The target is a DinB-like domain-containing protein from Planctomycetota.

Target sequence: MSMMDFFLPEFDHEMRGTREILTRVPDRLLDWKAHESLHTIGWNASHLADTLSWVEVTLKETSFDIAPVDGPAHETPLLESTQAIVESFDKNLAESRQLFQAATDDDLQVAWTLLQGGKELFTQPRAALIKSLFINHMIHHRAFLISYLRMNDIECPGLYG

Starting binder: HRRRRRDDDEDSEEDLAIFRSALRAVKYLKSIGQISAAVWVIIDYFDRFGAGYPRNRERLFELGDALNS

Folding the sequences together gives this model.
């Protein structure tokens, strides 16, 4: 039983739920925020799509620099419509799933380093990043998105029953 | 016009509290072997505050050091 055989059913289930929530975002609410210190509905929705693009970085590279010396710090690209967000999510999901299906247990044990300005923030096996980024982190932002939609009277079904 | 924003190391009480909470969480989660959860705390901090300001960059290094130590 591979680590991906264990991970993929959970990932697929959570991504179906995430997609359902993304499709409910009205374009008119993309700039809405619950508080000045919080990200907008649009940021959270775009971030869910963008986070899946990190599967390739996690599985095909051994490091990533979030604030390189010669370039800007990484930021979530803000998409201008729900249609664009869902299209980006679907594209990134399909590519991510292919990469996960090809990943071996040996691949997942490879050390991976997050950098800032060329200096190490941390190094951990890819497996730790996979759960952290593509389950924990995405569920966290999806929960904010659901809450913000409900504050605006948008119906969001319960994802866990 | 905001004249106070150029005070070196100026920070809101809320922002500092959020950082201190993240640092405690990384240390604790590391200590109990929950590495994926500790990584998640660092990623969540980055998503909230970014690395665009020098103060946030320093704080990211502190969080990473706590995970690596």
């Amino acid at each position: 039983m591979s680590m991906m055989d264990f991970f993929l059913p959970e990932f697929d289930h959570e991504m179906r739920g995430t997609r359902e929530i993304l499709t409910r975002v009205p374009d008119r609410l993309l700039d809405w925020k619950a508080h000045e210190s919080l990200h907008t509905i649009g940021w959270n929705a775009s971030h869910l799509a963008d986070t899946l693009s990190w599967v390739e970085v996690t599985l095909k590279e051994t490091s990533f620099d979030i604030a390189p010396v010669d370039g800007p710090a990484h930021e979530t690209p803000l998409l201008e419509s729900t249609q664009a967000i869902v299209e980006s999510f679907d594209k990134n999901l399909a590519e991510s799933r292919q990469l996960f299906q090809a990943a071996t247990d040996d691949d997942l044990q490879v050390a991976w380093t997050l950098l800032q300005g060329g200096k190490e923030l941390f190094t951990q096996p890819r497996a730790a990043l996979i759960k952290s980024l593509f389950i924990n982190h995405m569920i966290h932002h999806r929960a904010f998105l659901i809450s913000y939609l409900r504050m605006n009277d948008i119906e969001c079904p319960g994802l866990y029953g | 016009h905001r004249r106070r924003r150029r005070d070196d190391d100026e920070d809101s009480e809320e922002d500092l509290a959020i950082f201190r909470s993240a640092l405690r969480a990384v240390k604790y989660l590391k200590s109990i072997g929950q590495i994926s959860a500790a990584v998640w705390v660092i990623i969540d901090y980055f998503d909230r505050f970014g690395a665009g300001y020098p103060r946030n960059r320093e704080r990211l290094f502190e969080l990473g050091d706590a995970l690596n130590s």

None of these binders has been made or tested, so every structure and every effect on binding is a prediction.

## Candidate 1

What happens when the starting binder, our first parent, takes V39E+F46A in its second helix?

Prediction: The modelled interaction gets much weaker, and no reliable pose emerges. In the parent, V39 rests against target F122 and S132, and F46 against target I66 and H74. Putting a charge beside an aromatic ring and removing a large hydrophobic side chain could each be costly.

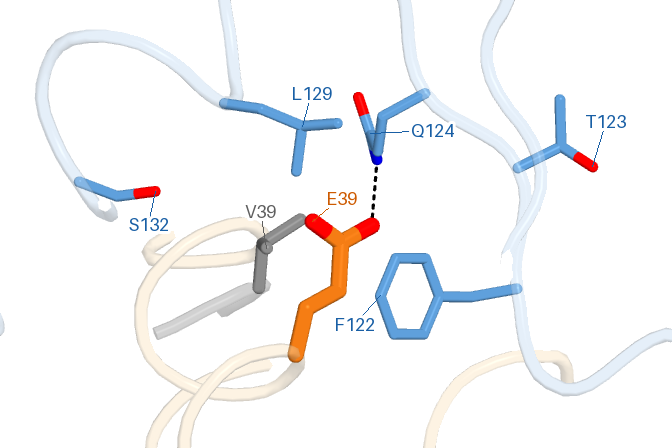
V39E near target F122, L129 and S132, with the old side chain gray, the new one orange and target residues blue. In every panel, a dashed line is a polar contact in that particular model; some don't hold up in repeat predictions, and the text doesn't count them.

## Candidate 2

How does the binder fare with V39A+I42V in the second helix and A51V in the following loop?

Prediction: The modelled interaction is far weaker. Binder A39 and V42 still touch target F122, and V51 meets target A67, but position 39 loses target S132 and W40 loses target N136 and its backbone hydrogen bond to S132. Two smaller side chains may cover F122 less well, although neither is tried alone.

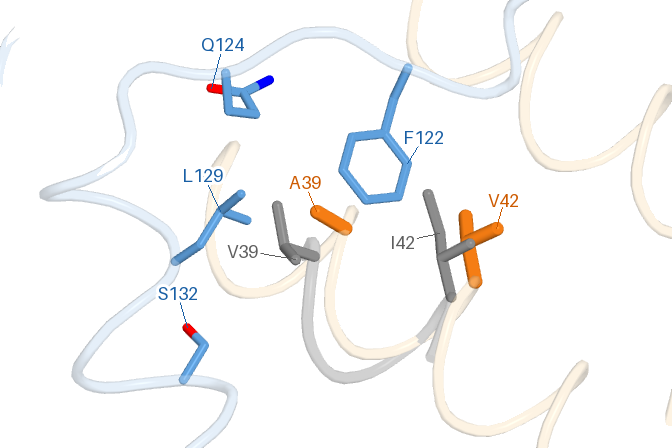
V39A+I42V with target F122, Q124, L129 and S132.

## Candidate 3

What follows from S36K+V39G+D44E, all in the second helix?

Prediction: The modelled interaction weakens greatly, leaving no trustworthy pose. The parent's S36 hydrogen-bonds to the backbone of target A128 and touches K131, while its D44 bonds to target H140. Lysine may crowd that first site, and glycine gives up valine's packing and favors a helix less. The three effects cannot be separated here.

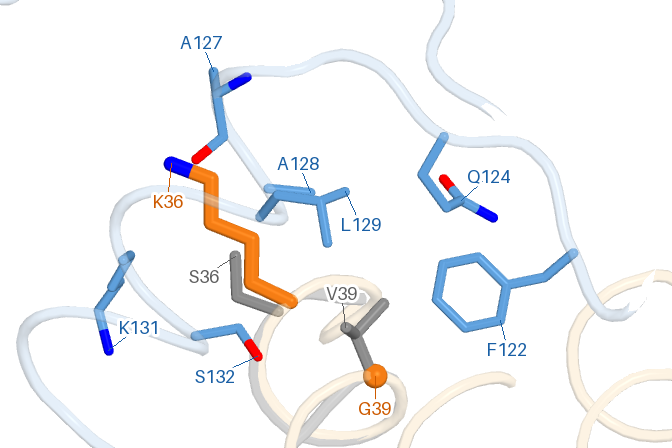
S36K+V39G laid onto the parent's pose, near target F122, A128, K131 and S132.

## Candidate 4

What do D47A in the second helix and L67H in the third do together?

Prediction: They make the modelled interaction much weaker, and the binder's placement becomes uncertain. The side chain of binder D47 normally hydrogen-bonds to target H47 and H137, which alanine cannot do. Binder L67 lies against target F122, where a more polar histidine may fit less well. Either replacement could be responsible.

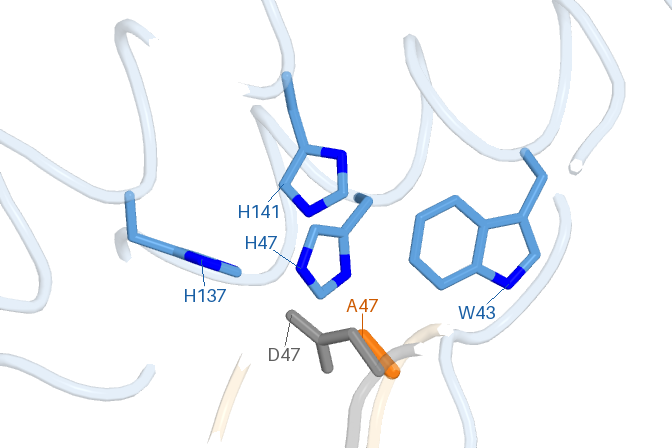
D47A laid onto the parent's pose, with target W43, H47, H137 and H141.

## Candidate 5

Where does E14D+I35M+R48E, spread over the first two helices, take the design?

Prediction: The modelled interaction stays about the same, and the parent is kept. Binder position 14 has no steady contact either way, M35 touches target Q124 as isoleucine did, and E48 gives up only a glancing contact with target H39. These positions seem to tolerate the replacements, even a reversed charge.

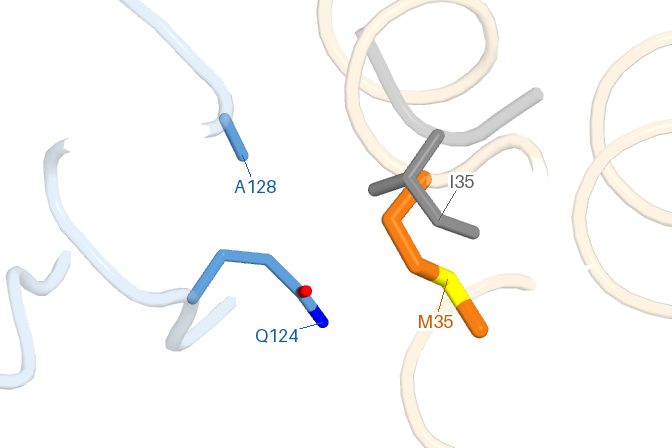
I35M beside target Q124 and A128.

## Candidate 6

What is the effect of I35V+F46M in the second helix?

Prediction: There is little change in the modelled interaction, so the parent stays. Binder V35 still meets target Q124. M46 leaves target I66 and H74 for L114, while binder A51 picks up I66. A flexible hydrophobic side chain can apparently stand in for the ring by finding another partner.

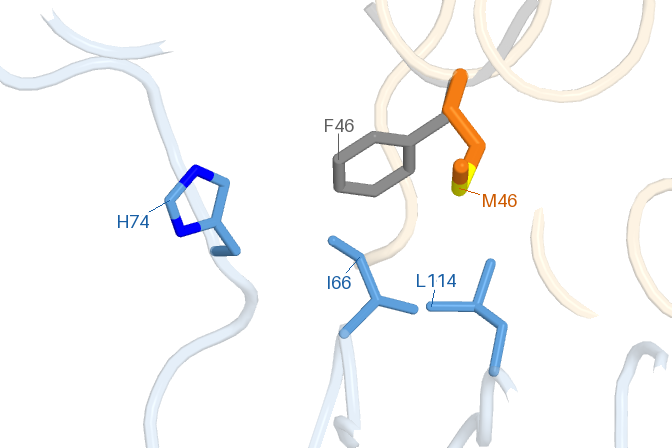
F46M among target I66, H74 and L114.

## Candidate 7

Suppose the second helix takes I43Q and the third takes L60R+N68M: what then?

Prediction: The modelled interaction becomes far weaker, with no dependable pose. In the parent, I43 sits against target L133 and H137, L60 touches target Q116, and N68 hydrogen-bonds to target E120 and the backbone of L121. Two hydrophobic side chains turn polar and a hydrogen-bonding amide disappears, any of which might explain the loss.

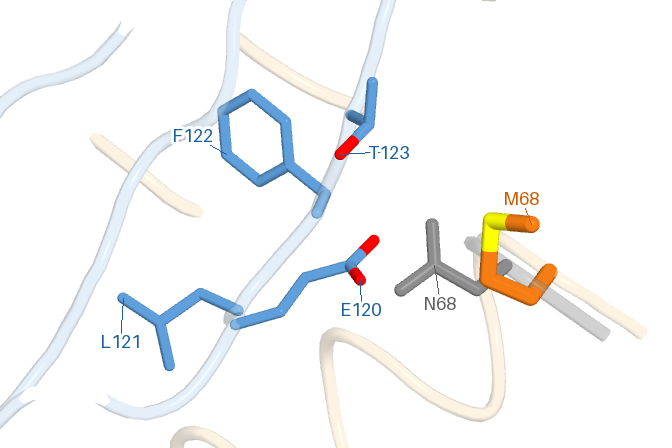
N68M laid onto the parent's pose, with target E120, L121 and F122.

## Candidate 8

How do A51Y+G52A in the loop and L67M in the third helix compare with the parent?

Prediction: The modelled interaction gets weaker. Yet binder Y51 presses on target A67, A73 and Q116, which alanine only grazed, and M67 keeps target F122 while adding Q124. A52 loses just a faint contact with target A73. The contacts offer no clear explanation, though replacing glycine may strain the loop.

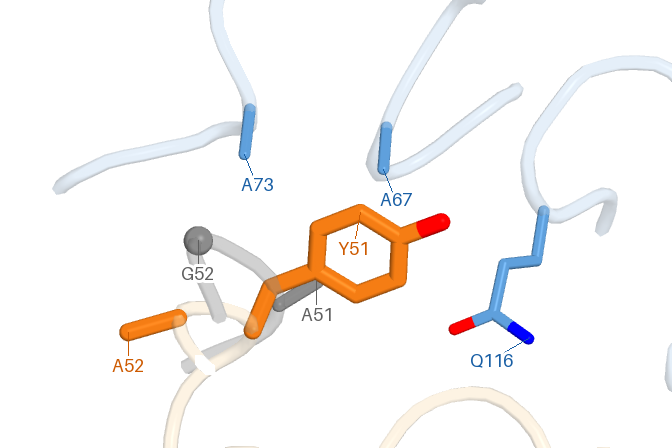
A51Y+G52A with target A67, A73 and Q116.

## Candidate 9

What comes of R57K+F61Y+N68Q, all in the third helix?

Prediction: A much weaker modelled interaction results, and no convincing pose is found. The parent's R57 touches target Q116 and bonds to it through its own backbone, and F61 lies across target Q116, K119 and L121. Glutamine keeps the amide of binder N68 but lengthens its reach, perhaps spoiling the bonds to target E120 and L121. Chemically similar replacements can evidently be costly in combination.

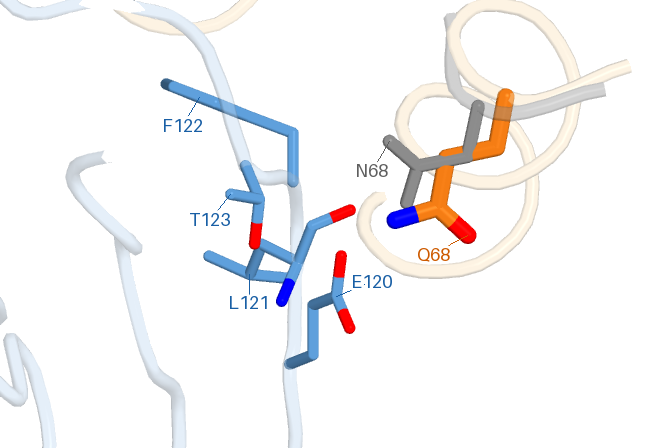
N68Q laid onto the parent's pose, beside target E120, L121 and F122.

## Candidate 10

What does F46L+R48M+A51R do, at the end of the second helix and in the loop?

Prediction: It weakens the modelled interaction. Binder L46 keeps target I66 but loses H74, M48 has no steady partner, and R51 only brushes target H39. Reduced packing at 46 with nothing gained nearby may contribute, although candidate 6 loses H74 at no evident cost.

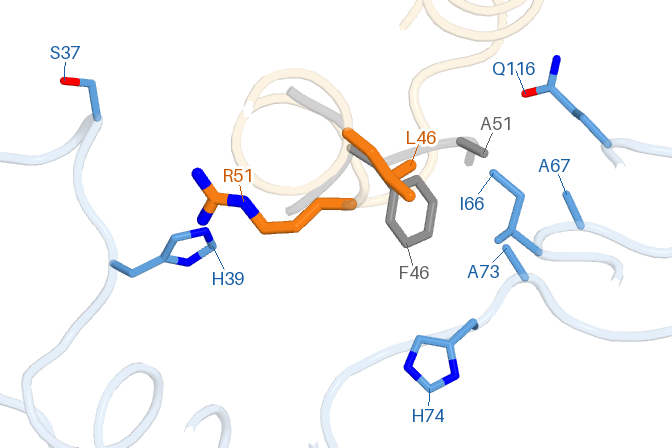
F46L+A51R with target H39, I66, A67 and H74.

## Candidate 11

What happens with R3S near the binder's N-terminus and D44E in the second helix?

Prediction: The modelled interaction gets stronger, and this candidate becomes the parent. Binder position 3 has no steady contact before or after. D44 bonded to target H140, whereas E44 bonds to both H137 and H141, and binder S36 gains a bond to target S132. Glutamate's extra reach into the histidine cluster is a plausible cause, though R3S comes with it. D44E also appears in candidate 3, which suggests that its companions do the damage there.

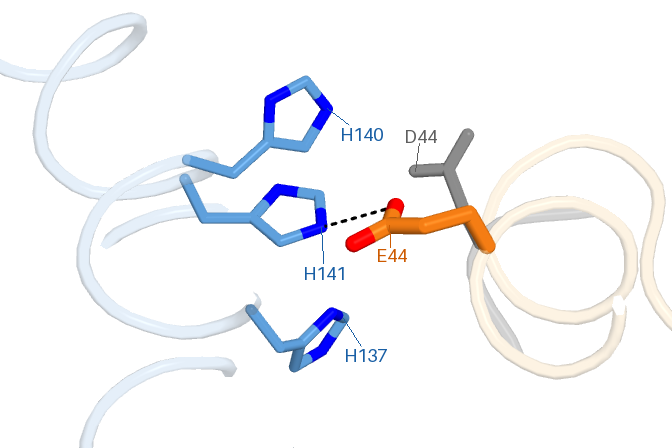
D44E with target H137, H140 and H141.

## Candidate 12

How does this parent respond to R2L near the N-terminus, W40M in the second helix and F61S in the third?

Prediction: A stronger modelled interaction follows, and all three replacements are carried forward. Binder M40 keeps target N136 and H137 but releases S132 and H140, and binder E44 now rests against H140. S61 trades the ring's packing for a hydrogen bond to target K119, while L2 merely skims target H39. Binder I43 gains target F122, although I35 and S36 lose contacts. Slimmer side chains may let the helices settle differently, but no single replacement can claim the gain.

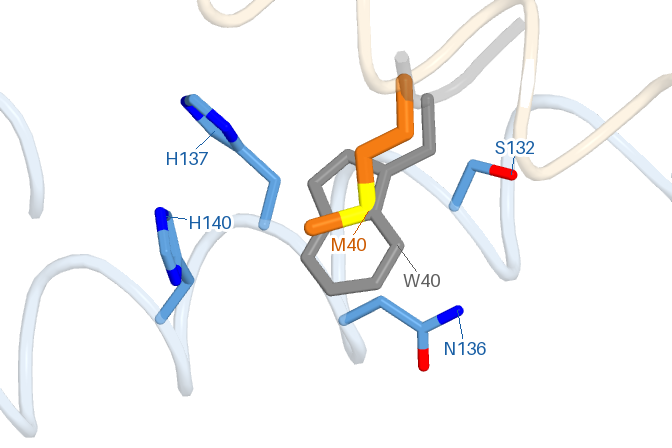
W40M with target S132, N136, H137 and H140.

## Candidate 13

What do the two loop replacements D9E+A51V bring?

Prediction: The modelled interaction is essentially unchanged, and neither is adopted. Binder position 9 still has no steady contact, and V51 turns light touches on target I66 and A67 into closer packing. Since valine is tolerated here, the loss in candidate 2 more likely stems from V39A or I42V, though the parents differ.

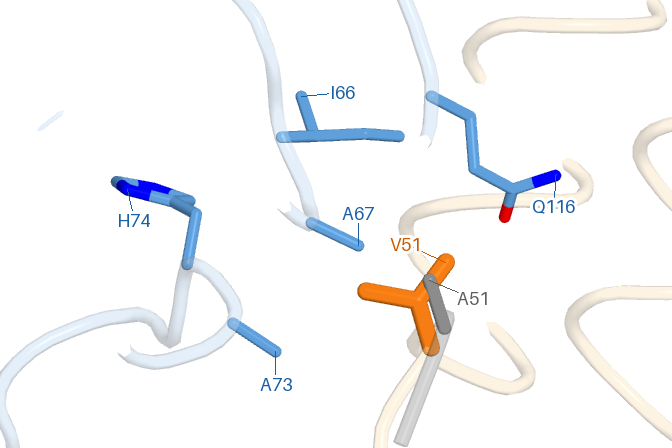
A51V near target I66, A67 and A73.

## Candidate 14

What results from S3K near the N-terminus with I43D+R48D in the second helix?

Prediction: The modelled interaction gets far weaker, and the binder shifts. Binder I43 nestled against target F122 and L133, whereas D43 only grazes L133 and H137. D48 gains a hydrogen bond to target H39 and K3 has no steady partner, while binder I42 loses target F122, and R57 and L60 lose target Q116. A charge in a hydrophobic site is the likeliest cause, in keeping with candidate 7's polar I43Q.

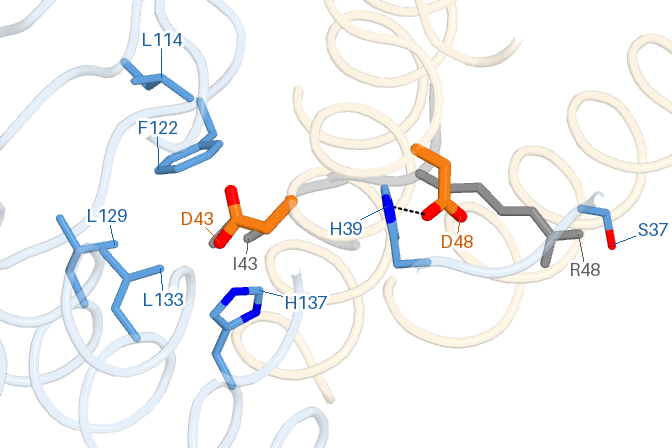
I43D+R48D with target H39, F122, L133 and H137.

## Candidate 15

How does the design fare with D11N in the opening loop and G64A in the third helix?

Prediction: The modelled interaction holds roughly level, so the parent remains. Binder position 11 has no steady partner either way. The new methyl group of A64 meets target L121, and binder S61 switches its hydrogen bond from target K119 to Q116. There seems to be room for alanine, without a clear benefit.

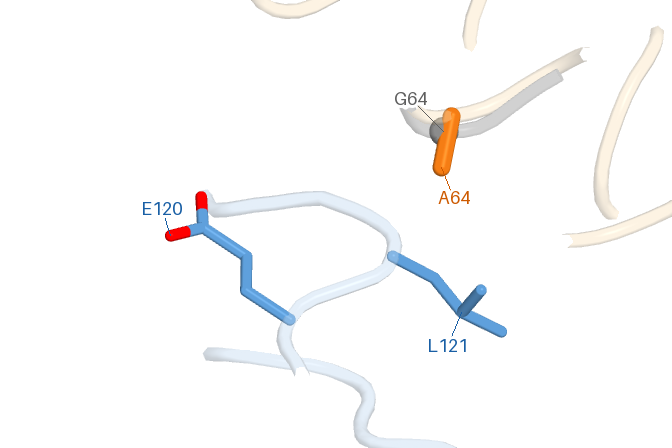
G64A beside target E120 and L121.

## Candidate 16

What if G64A is paired with F46I in the second helix?

Prediction: The modelled interaction barely changes, and the parent is retained. Binder I46 only lightly touches target I66, L114 and L121, giving up the ring's packing on I66 and H74. Meanwhile binder A64 meets target L121, A51 meets I66, and E14 bonds to target S37. These gains may offset the loss, or the ring may simply be dispensable.

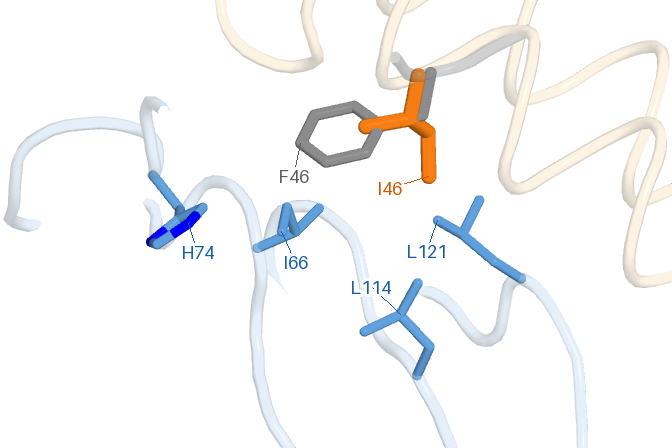
F46I with target I66, H74, L114 and L121.

## Candidate 17

What is the effect of H1Y at the N-terminus and L60I in the third helix?

Prediction: The modelled interaction is neither clearly stronger nor weaker, and the parent stands. Binder Y1 loses histidine's contact with target L78 and the backbone bond to E75. I60 keeps target Q116 and adds L121, while binder L67 loses target F122. These exchanges appear either minor or balanced.

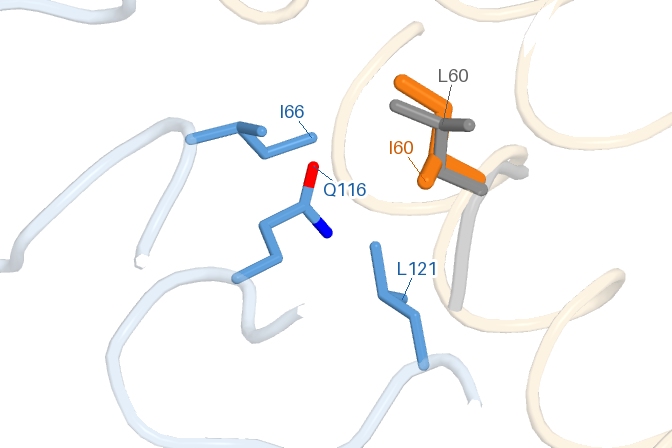
L60I with target I66, Q116 and L121.

## What the target wants

The best design is candidate 12, which carries R2L+R3S+W40M+D44E+F61S. Its modelled interaction is far stronger than the starting binder's, and its interface is predicted with confidence.

Final binder: HLSRRRDDDEDSEEDLAIFRSALRAVKYLKSIGQISAAVMVIIEYFDRFGAGYPRNRERLSELGDALNS

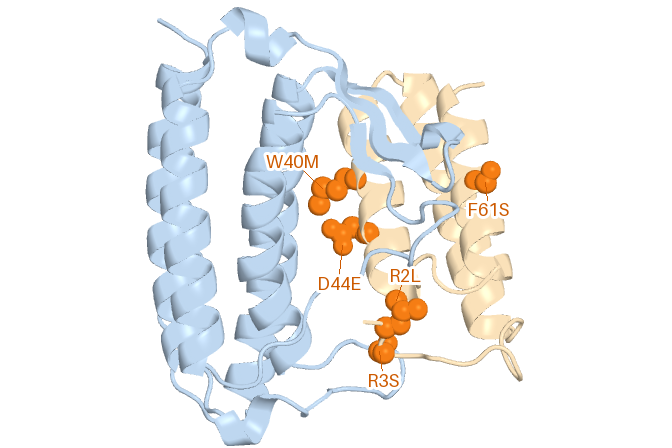
The final complex, with the target pale blue, the binder pale orange and side chains that differ from the start as orange spheres.

Because replacements always come in groups, the preferences at single positions are inferences. The predictions favor hydrophobic cover for target F122, supplied by binder V39, I42, I43 and L67, with I43 also reaching target L133. They favor acidic side chains facing the target's histidines: binder E44 bonds to H137 and H141, and D47 to H47, H137 and H141. Beside these, binder M40 lies against target N136 and H137.

Along the target's strands, the favored design places R57 and L60 against Q116, S61 in a hydrogen bond and D65 in a salt bridge with K119, and N68 in a hydrogen bond with the backbone of L121. Binder position 46 accepts phenylalanine, methionine or isoleucine, and position 51 alanine or valine.

The predictions argue against shrinking or charging binder position 39, making 43 polar, removing the acid at 47, replacing N68, or putting a large residue at 51. Every candidate containing one of those changes has a weaker modelled interaction than its parent.